The target, a ferredoxin from Streptomycetaceae: MRVELPLPTRIPIDGRFEIDDTCIDCKLCNDLAPDNFDADLDNDVHYVCKQPGTPDELERVLDAFESCPTESIRYSAAPSGE

The starting antibody Fv, numbered sequentially along each chain: VH: QVQLQESGPGLVAPSQSLSITCTVSGFSLRDYIVNWVRQPPGKGLEWLGMIFISGIIHYNSALKSRLSISKDNSKSQVFLKMNSLHTDDTARYYCARSDRGLFDYWGQGTTLTVSS VL: DIVLTQSPASLSASVGETVTITCRASGNIYNLLAWYQQKQGKSPQLLVYSASNLHDGVPSRFSGSGSGTQYSLKINSLQPEDFGSYYCQHYLGMSSTFGGGTKLEIK

In silico complex, binder last:
Amino acid sequence: MRVELPLPTRIPIDGRFEIDDTCIDCKLCNDLAPDNFDADLDNDVHYVCKQPGTPDELERVLDAFESCPTESIRYSAAPSGE
Amino acid sequence: QVQLQESGPGLVAPSQSLSITCTVSGFSLRDYIVNWVRQPPGKGLEWLGMIFISGIIHYNSALKSRLSISKDNSKSQVFLKMNSLHTDDTARYYCARSDRGLFDYWGQGTTLTVSS
Amino acid sequence: DIVLTQSPASLSASVGETVTITCRASGNIYNLLAWYQQKQGKSPQLLVYSASNLHDGVPSRFSGSGSGTQYSLKINSLQPEDFGSYYCQHYLGMSSTFGGGTKLEIK
């Protein structure tokens, strides 16, 4: 179970963005942040394919977060290890 | 407390340009998306466009050729410009903050009259 | 491009009555529908989101329902402060649209 964090304001980020199971595959996140979100064509959802690594990527990921109509994008602590 | 306040010229002649400023407080334009909405007298609401945290802009497709939205994060201001005004552009113009697509805070609006 | 068709355009009712306003979408909007109230001379205020969730501070006499392409706002036991205009809005995708509005007037 992951602990949700306050949204990051700078790079490097202190947690991870993920899309949960409430995603309706509306493609908005990919349209806003194409470097960080991609379609899972097998399951008709989207997922985070890359965590934001630059200030510009973070702003676009935040665009997607603040635009996701089902609130499916989550920001939480990274799994420990690995 | 979250507030948005629009300021504009009030009266403009046809064929001229409109410039309206939305000044926000209680939140940062680095954290929220801002929208423009207008309402002609006695008519419904019409969404005009939005400016994202990153500065990406989306416009109502019917008005796109005449609209320009921009912002200055350091001044907490969002700008709406509209060219080639005609009398049908007479309306109350609002700025509104959105959160996951929902307009949770609105300014009081500023009235634009386009008249000779 | 999803179009919202709101009905009725106007409605007269008395204090204490129950009214229902409808909003039909031209395509599935997956319950991503909000309702706004606009009192005379004021800015719109959010009432309902996700088709049926009341925004904080909204009286329980308001309720939203629907799914797919058909949605409704119901106001039980109308109060004097409920008279004004009501708008539906979808928020599926990158742009937004409003319904044409319903003016609720005192009979």
């Amino acid at each position: 179970m992951r602990v949700e964090l306050p949204l990051p304001t700078r790079i490097p980020i202190d947690g991870r963005f993920e899309i949960d199971d409430t995603c309706i595959d509306c493609k908005l996140c990919n349209d806003l942040a194409p470097d960080n979100f991609d379609a899972d064509l097998d399951n008709d959802v989207h997922y985070v394919c890359k965590q934001p690594g630059t200030p510009d990527e973070l702003e676009r990921v935040l665009d997607a977060f603040e635009s996701c109509p089902t609130e499916s994008i989550r920001y939480s602590a990274a799994p420990s290890g690995e | 407390q979250v507030q948005l306040q629009e300021s504009g010229p009030g009266l403009v002649a046809p064929s001229q340009s409109l410039s309206i400023t939305c000044t926000v407080s209680g939140f940062s334009l680095r954290d929220y998306i801002v929208n423009w909405v207008r309402q002609p007298p006695g008519k419904g609401l019409e969404w005009l466009g939005m400016i994202f945290i990153s500065g990406i802009i989306h416009y109502n497709s019917a008005l796109k050729s005449r609209l320009s939205i921009s912002k200055d994060n350091s001044k907490s201001q969002v700008f709406l410009k509209m060219n080639s005004l005609h009398t049908d552009d007479t309306a109350r113009y609002y700025c509104a903050r959105s959160d996951r697509g929902l307009f949770d805070y609105w300014g009081q609006g500023t009235t634009l009259t386009v008249s000779s | 491009d999803i179009v919202l068709t709101q009905s009725p355009a106007s409605l007269s009712a008395s204090v204490g009555e129950t009214v229902t306003i409808t909003c039909r979408a031209s395509g599935n909007i997956y319950n991503l529908l909000a309702w706004y109230q606009q009192k005379q001379g004021k800015s719109p205020q959010l009432l309902v989101y996700s088709a049926s969730n009341l925004h904080d501070g909204v009286p329980s006499r308001f309720s939203g329902s629907g799914s797919g392409t058909q949605y409704s706002l119901k106001i039980n036991s109308l109060q004097p402060e409920d008279f004004g205009s009501y708008y539906c809005q979808h928020y599926l995708g990158m742009s937004s649209t409003f319904g044409g509005g319903t003016k609720l007037e005192i009979k």

The site combined acid-rich helical stretches of the target (Leu28 to Leu32 and Glu59 to Ser67) with loops carrying Ile24, Pro69 and Glu71. The heavy chain lay mainly against target Asp63 and Glu66, and the light chain against target Ile24, Leu28 and Pro69. All structures and effects on binding described here came from computer prediction, not from experiment.

Trial 1 put glycine in place of heavy-chain Ser98, which had no stable target contact, and serine in place of heavy-chain Gly101, which grazed target Glu66. The calculation disfavored the pair. Ser101 only brushed target Glu66 and Ser67, while heavy-chain Ile33 and Ile53 lost their packing against Glu66. Moving the glycine may have reshaped CDR-H3, though neither mutation was tested alone.

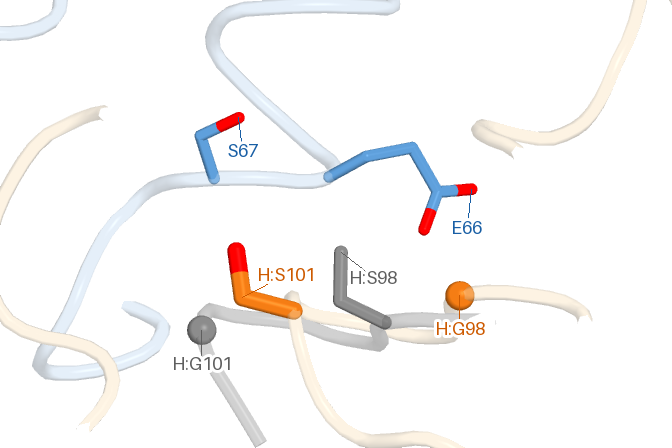
Heavy-chain Ser98 to glycine and Gly101 to serine near target Glu66 and Ser67, with old side chains gray, new ones orange and target residues blue. Here and below, any dashes link polar atoms that lie close in one sampled model; the text counts only contacts that most of the models share.

Trial 2 placed aspartate at light-chain Leu92, which lightly touched target Ile24 and Cys26. Predicted affinity decreased. Asp92 skimmed target Leu28 and Pro69 instead, and light-chain Tyr30 came away from target Ile24. A charge probably suited this nonpolar patch poorly.

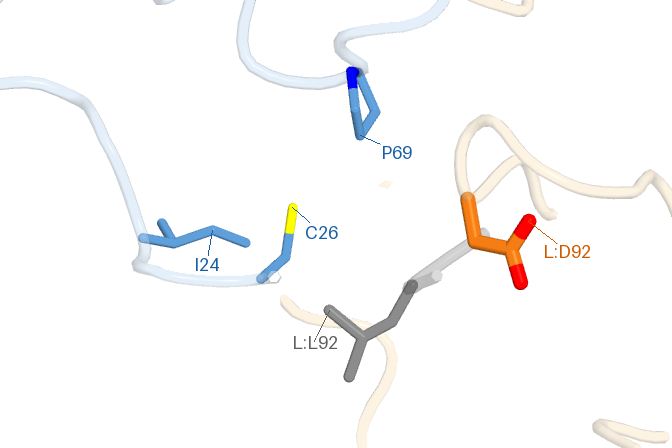
Light-chain Leu92 to aspartate, with target Ile24, Cys26 and Pro69.

Trial 3 combined leucine in place of heavy-chain Ile53, which lay against target Leu62 and Glu66, with phenylalanine in place of light-chain Tyr91, which rested on target Pro69. Together they were disfavored by the calculation. Leu53 kept the backbone hydrogen bond to target Asp63 but left Leu62 and Glu66, and Phe91 shifted to target Leu28. Either loss of packing could have been responsible.

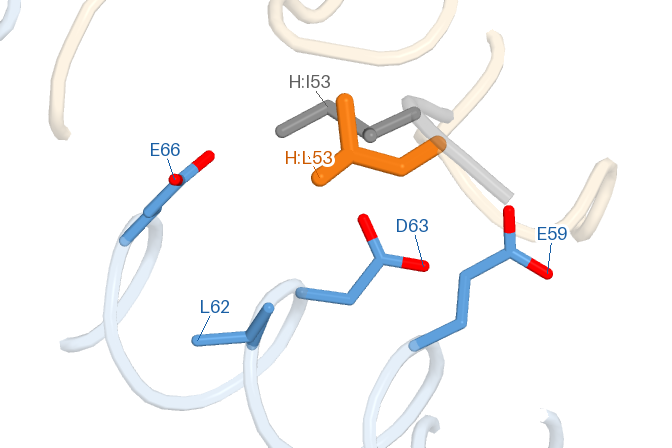
Heavy-chain Ile53 to leucine, with target Glu59, Leu62, Asp63 and Glu66.

Trial 4 tried lysine in place of light-chain Leu92, beside target Ile24 and Cys26. Predicted affinity decreased sharply, and the complex could not be modelled reliably. Since both charges had fared poorly, the position seemed to prefer a nonpolar side chain.

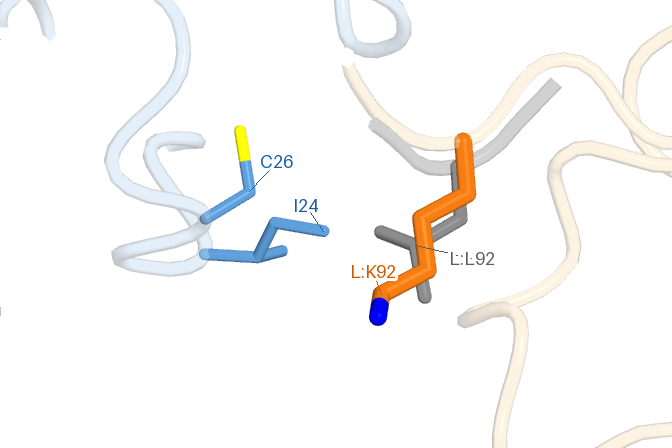
Light-chain Leu92 to lysine, overlaid on the earlier pose, with target Ile24 and Cys26.

Trial 5 introduced lysine in place of heavy-chain Ile56, which made only glancing contact with target Leu32, Arg60 and Asp63. Predicted affinity increased, and this became the best design so far. Lys56 settled against target Leu32. Elsewhere, heavy-chain Asp99 formed a salt bridge with target Arg2, and heavy-chain Asp31 and Arg100 hydrogen-bonded to the backbone of target Thr9 and Val3, respectively. Lysine's long hydrocarbon stem plausibly supplied the packing, while its charge complemented the acidic surroundings.

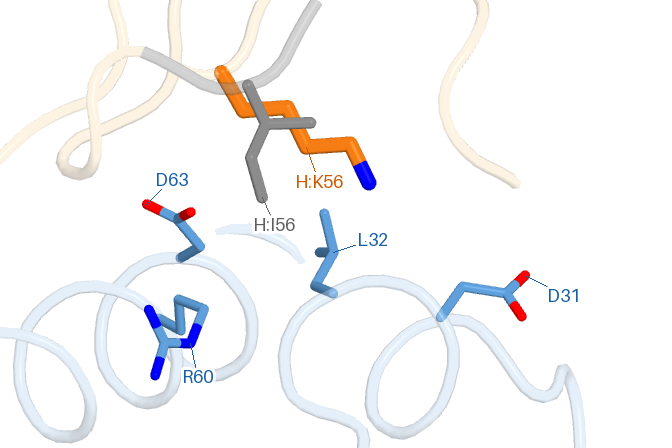
Heavy-chain Ile56 to lysine, with target Asp31, Leu32, Arg60 and Asp63.

Trial 6, with Lys56 carried forward, put phenylalanine in place of heavy-chain Tyr32 and methionine in place of heavy-chain Leu102. The old residues touched target Leu5 and Arg2, respectively. The calculation strongly disfavored this variant. Phe32 merely grazed target Glu66, Met102 found no lasting contact, and hydrogen bonds to target Arg2 and Val3 disappeared. The hold on the target's N-terminus appeared to have loosened.

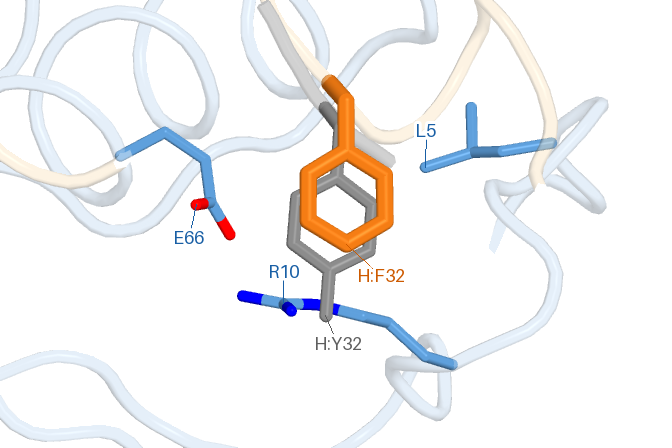
Heavy-chain Tyr32 to phenylalanine, with target Leu5, Arg10 and Glu66.

Trial 7 paired tyrosine in place of heavy-chain Leu102, the neighbor of target Arg2, with aspartate in place of light-chain Gly93, which skimmed target Leu28. A large decrease in predicted affinity followed. Tyr102 made no stable contact, heavy-chain Asp99 lost its bonds to Arg2, and Asp93 stayed only loosely near Leu28. The ring may have disturbed CDR-H3, or the added acid may have been repelled by the target.

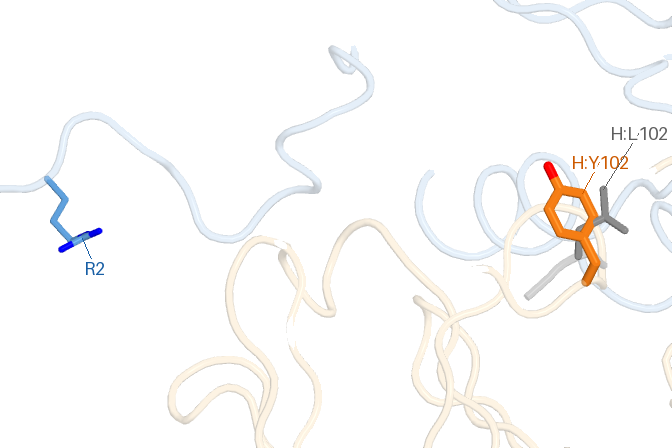
Heavy-chain Leu102 to tyrosine, with target Arg2.

Trial 8 placed leucine at heavy-chain Arg100, which formed a salt bridge with target Glu71, hydrogen-bonded to the backbone of Val3 and Glu66, and lay against Leu5 and Cys68. The mutation was disfavored by the calculation. Leu100 kept the backbone bond to Glu66 and still touched Glu71, but the salt bridge was gone. Arginine's charge and reach were probably both useful.

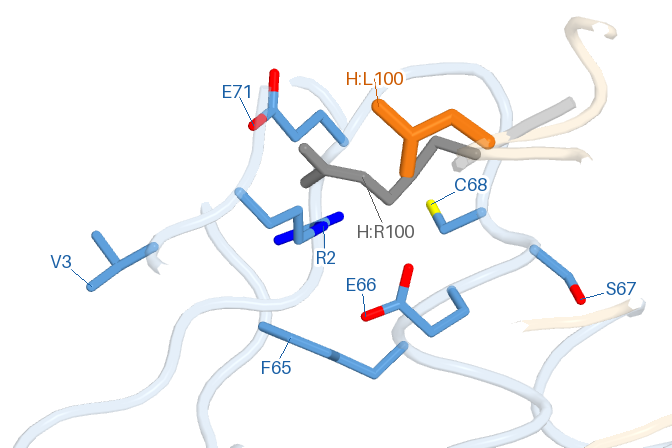
Heavy-chain Arg100 to leucine, with target Arg2, Val3, Phe65, Glu66, Ser67, Cys68 and Glu71.

Trial 9 put tyrosine in place of heavy-chain Phe52, which covered target Leu32 and Asp63, and aspartate in place of heavy-chain Lys56, which also met Leu32. Predicted affinity decreased steeply. Tyr52 retained the ring's contacts, whereas Asp56 traded Leu32 for a salt bridge with target Arg60. That bridge may not have repaid the lost packing and the charge reversal on an acidic surface, although a cost from tyrosine could not be excluded.

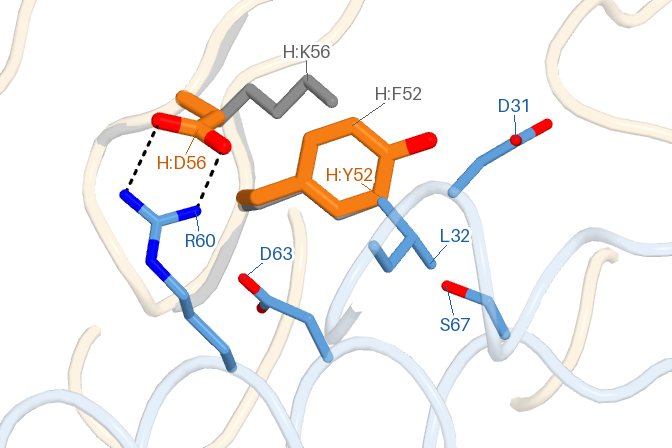
Heavy-chain Phe52 to tyrosine and Lys56 to aspartate, with target Asp31, Leu32, Arg60, Asp63 and Ser67.

Trial 10 tested methionine alone in place of heavy-chain Leu102, which rested against target Arg2. The calculation strongly disfavored it. Met102 did not stay in contact, and heavy-chain Asp99 again lost its bonds to Arg2. Leucine's branched shape may have supported the loop. Methionine could thus account for the drop in trial 6, leaving the effect of Phe32 unresolved.

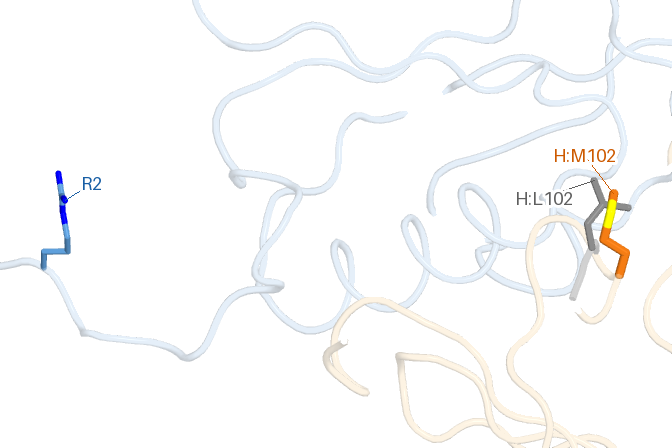
Heavy-chain Leu102 to methionine, with target Arg2.

Trial 11 introduced glycine in place of heavy-chain Ser54, which touched target Glu59 and hydrogen-bonded to target Asp63 through both backbone and side chain. Predicted affinity decreased greatly. No dependable binding mode emerged, but losing the hydroxyl and loosening CDR-H2 likely undermined the anchor at Asp63.

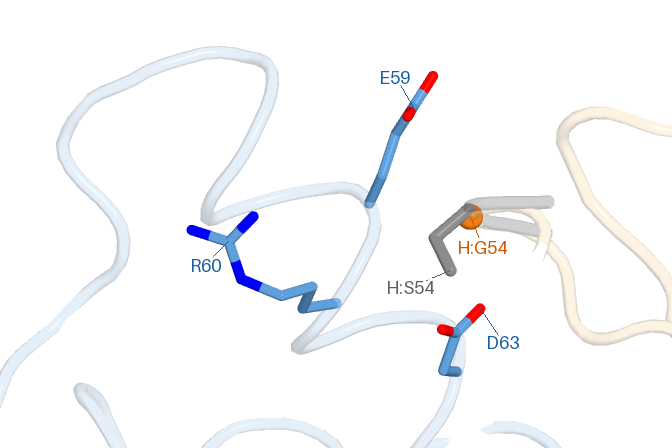
Heavy-chain Ser54 to glycine, overlaid on the earlier pose, with target Glu59, Arg60 and Asp63.

Trial 12 put valine in place of light-chain Leu32, which sat against target Pro69. The result was a decrease in predicted affinity. Val32 still reached the proline, while heavy-chain Arg100 lost its bond to target Val3. The shorter side chain may have fitted less snugly, but the contacts gave no clear explanation.

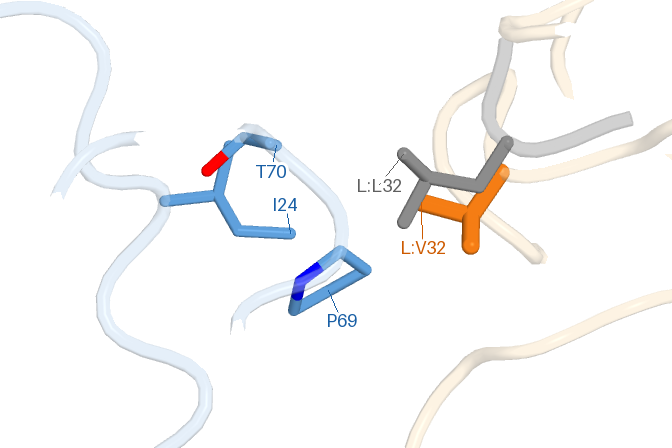
Light-chain Leu32 to valine, with target Ile24, Pro69 and Thr70.

Trial 13 combined phenylalanine in place of light-chain Leu32, next to target Pro69, with asparagine in place of light-chain Asp56, which brushed target Met1. This pair was heavily disfavored by the calculation, which left the binder's placement uncertain. The ring might have crowded Pro69, but its effect could not be separated from the asparagine's.

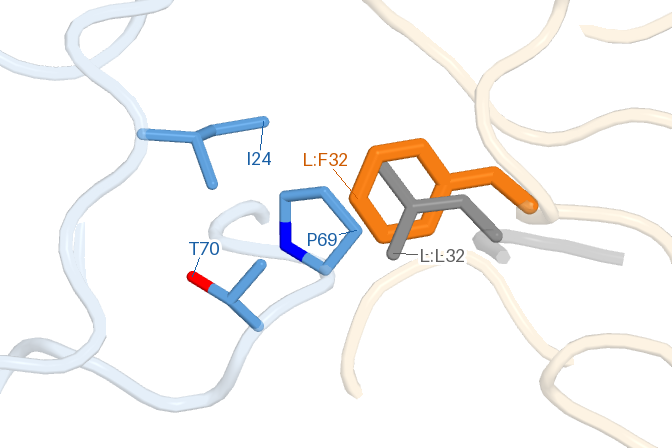
Light-chain Leu32 to phenylalanine, with target Ile24, Pro69 and Thr70.

Trial 14 tried glutamine in place of heavy-chain Ser98, which in the best design so far lightly touched target Glu66. Predicted affinity decreased. Gln98 gained a hydrogen bond to the Glu66 backbone, and packing was added elsewhere, so the contacts did not explain the result.

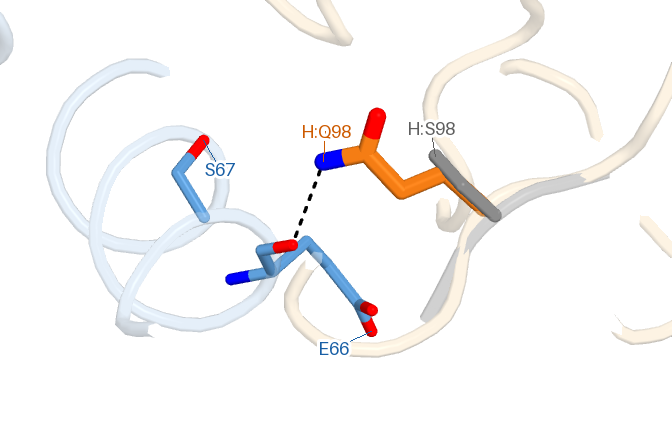
Heavy-chain Ser98 to glutamine, with target Glu66 and Ser67.

Trial 15 put arginine in place of heavy-chain Asp99, which paired with target Arg2 but sat near the like charge of target Glu66. It also put glutamate in place of light-chain His55, which had no regular target contact. The calculation favored the pair, and both mutations were kept. Arg99 formed salt bridges with target Glu66 and Glu71, heavy-chain Arg100 gained a hydrogen bond to the backbone of target Pro69, and the N-terminal contacts fell away. Glu55 remained clear of the target. Turning repulsion into attraction was the likely benefit, though arginine was never tested alone.

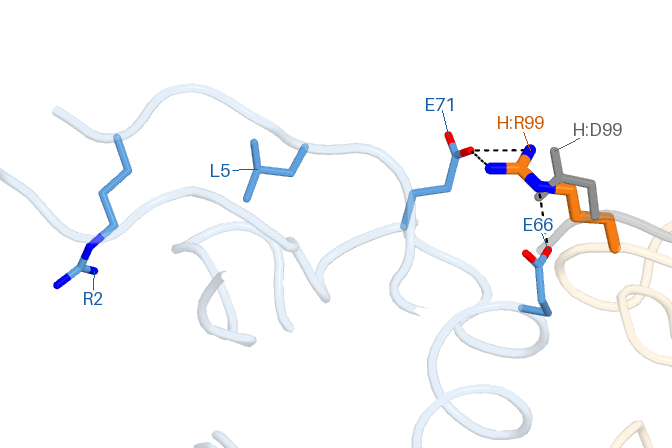
Heavy-chain Asp99 to arginine, with target Arg2, Leu5, Glu66 and Glu71.

The best design overall carried heavy-chain Lys56 and Arg99 and light-chain Glu55: VH: QVQLQESGPGLVAPSQSLSITCTVSGFSLRDYIVNWVRQPPGKGLEWLGMIFISGKIHYNSALKSRLSISKDNSKSQVFLKMNSLHTDDTARYYCARSRRGLFDYWGQGTTLTVSS VL: DIVLTQSPASLSASVGETVTITCRASGNIYNLLAWYQQKQGKSPQLLVYSASNLEDGVPSRFSGSGSGTQYSLKINSLQPEDFGSYYCQHYLGMSSTFGGGTKLEIK

Its predicted affinity was far above that of the start, and its interface was modelled with moderate confidence.

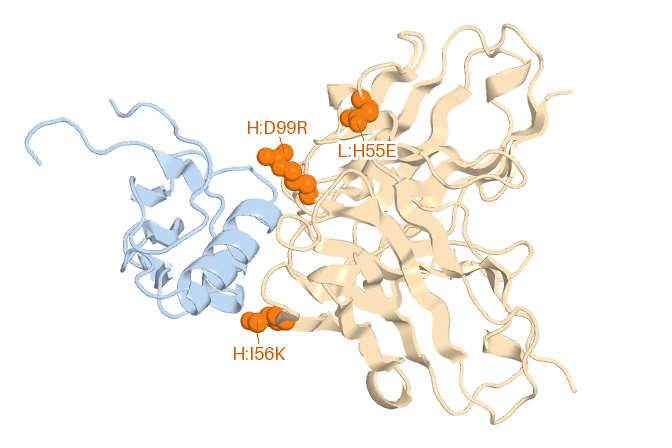
The final complex, with the target pale blue, the binder pale orange and side chains that differ from the start as orange spheres.

For this target, the predictions favored positive charge facing the acidic surface: arginines at heavy-chain 99 and 100 for target Glu66 and Glu71, and lysine at heavy-chain 56 with its stem against target Leu32. They favored a serine hydroxyl at heavy-chain 54 for target Asp63, next to the packing of heavy-chain Phe52 and Ile53. On the light chain, the modelled interface relied on aromatic and nonpolar side chains, with Tyr30 at target Ile24, Leu32 and Tyr91 at target Pro69, and Met94 at target Leu28 and Leu32.

The predictions argued against either charge at light-chain 92, shortening light-chain Leu32, and replacing heavy-chain Ser98 or Leu102, although those heavy-chain positions were tested only before Arg99 arrived. Every variant that added an aspartate was also disfavored, even one that gained a salt bridge.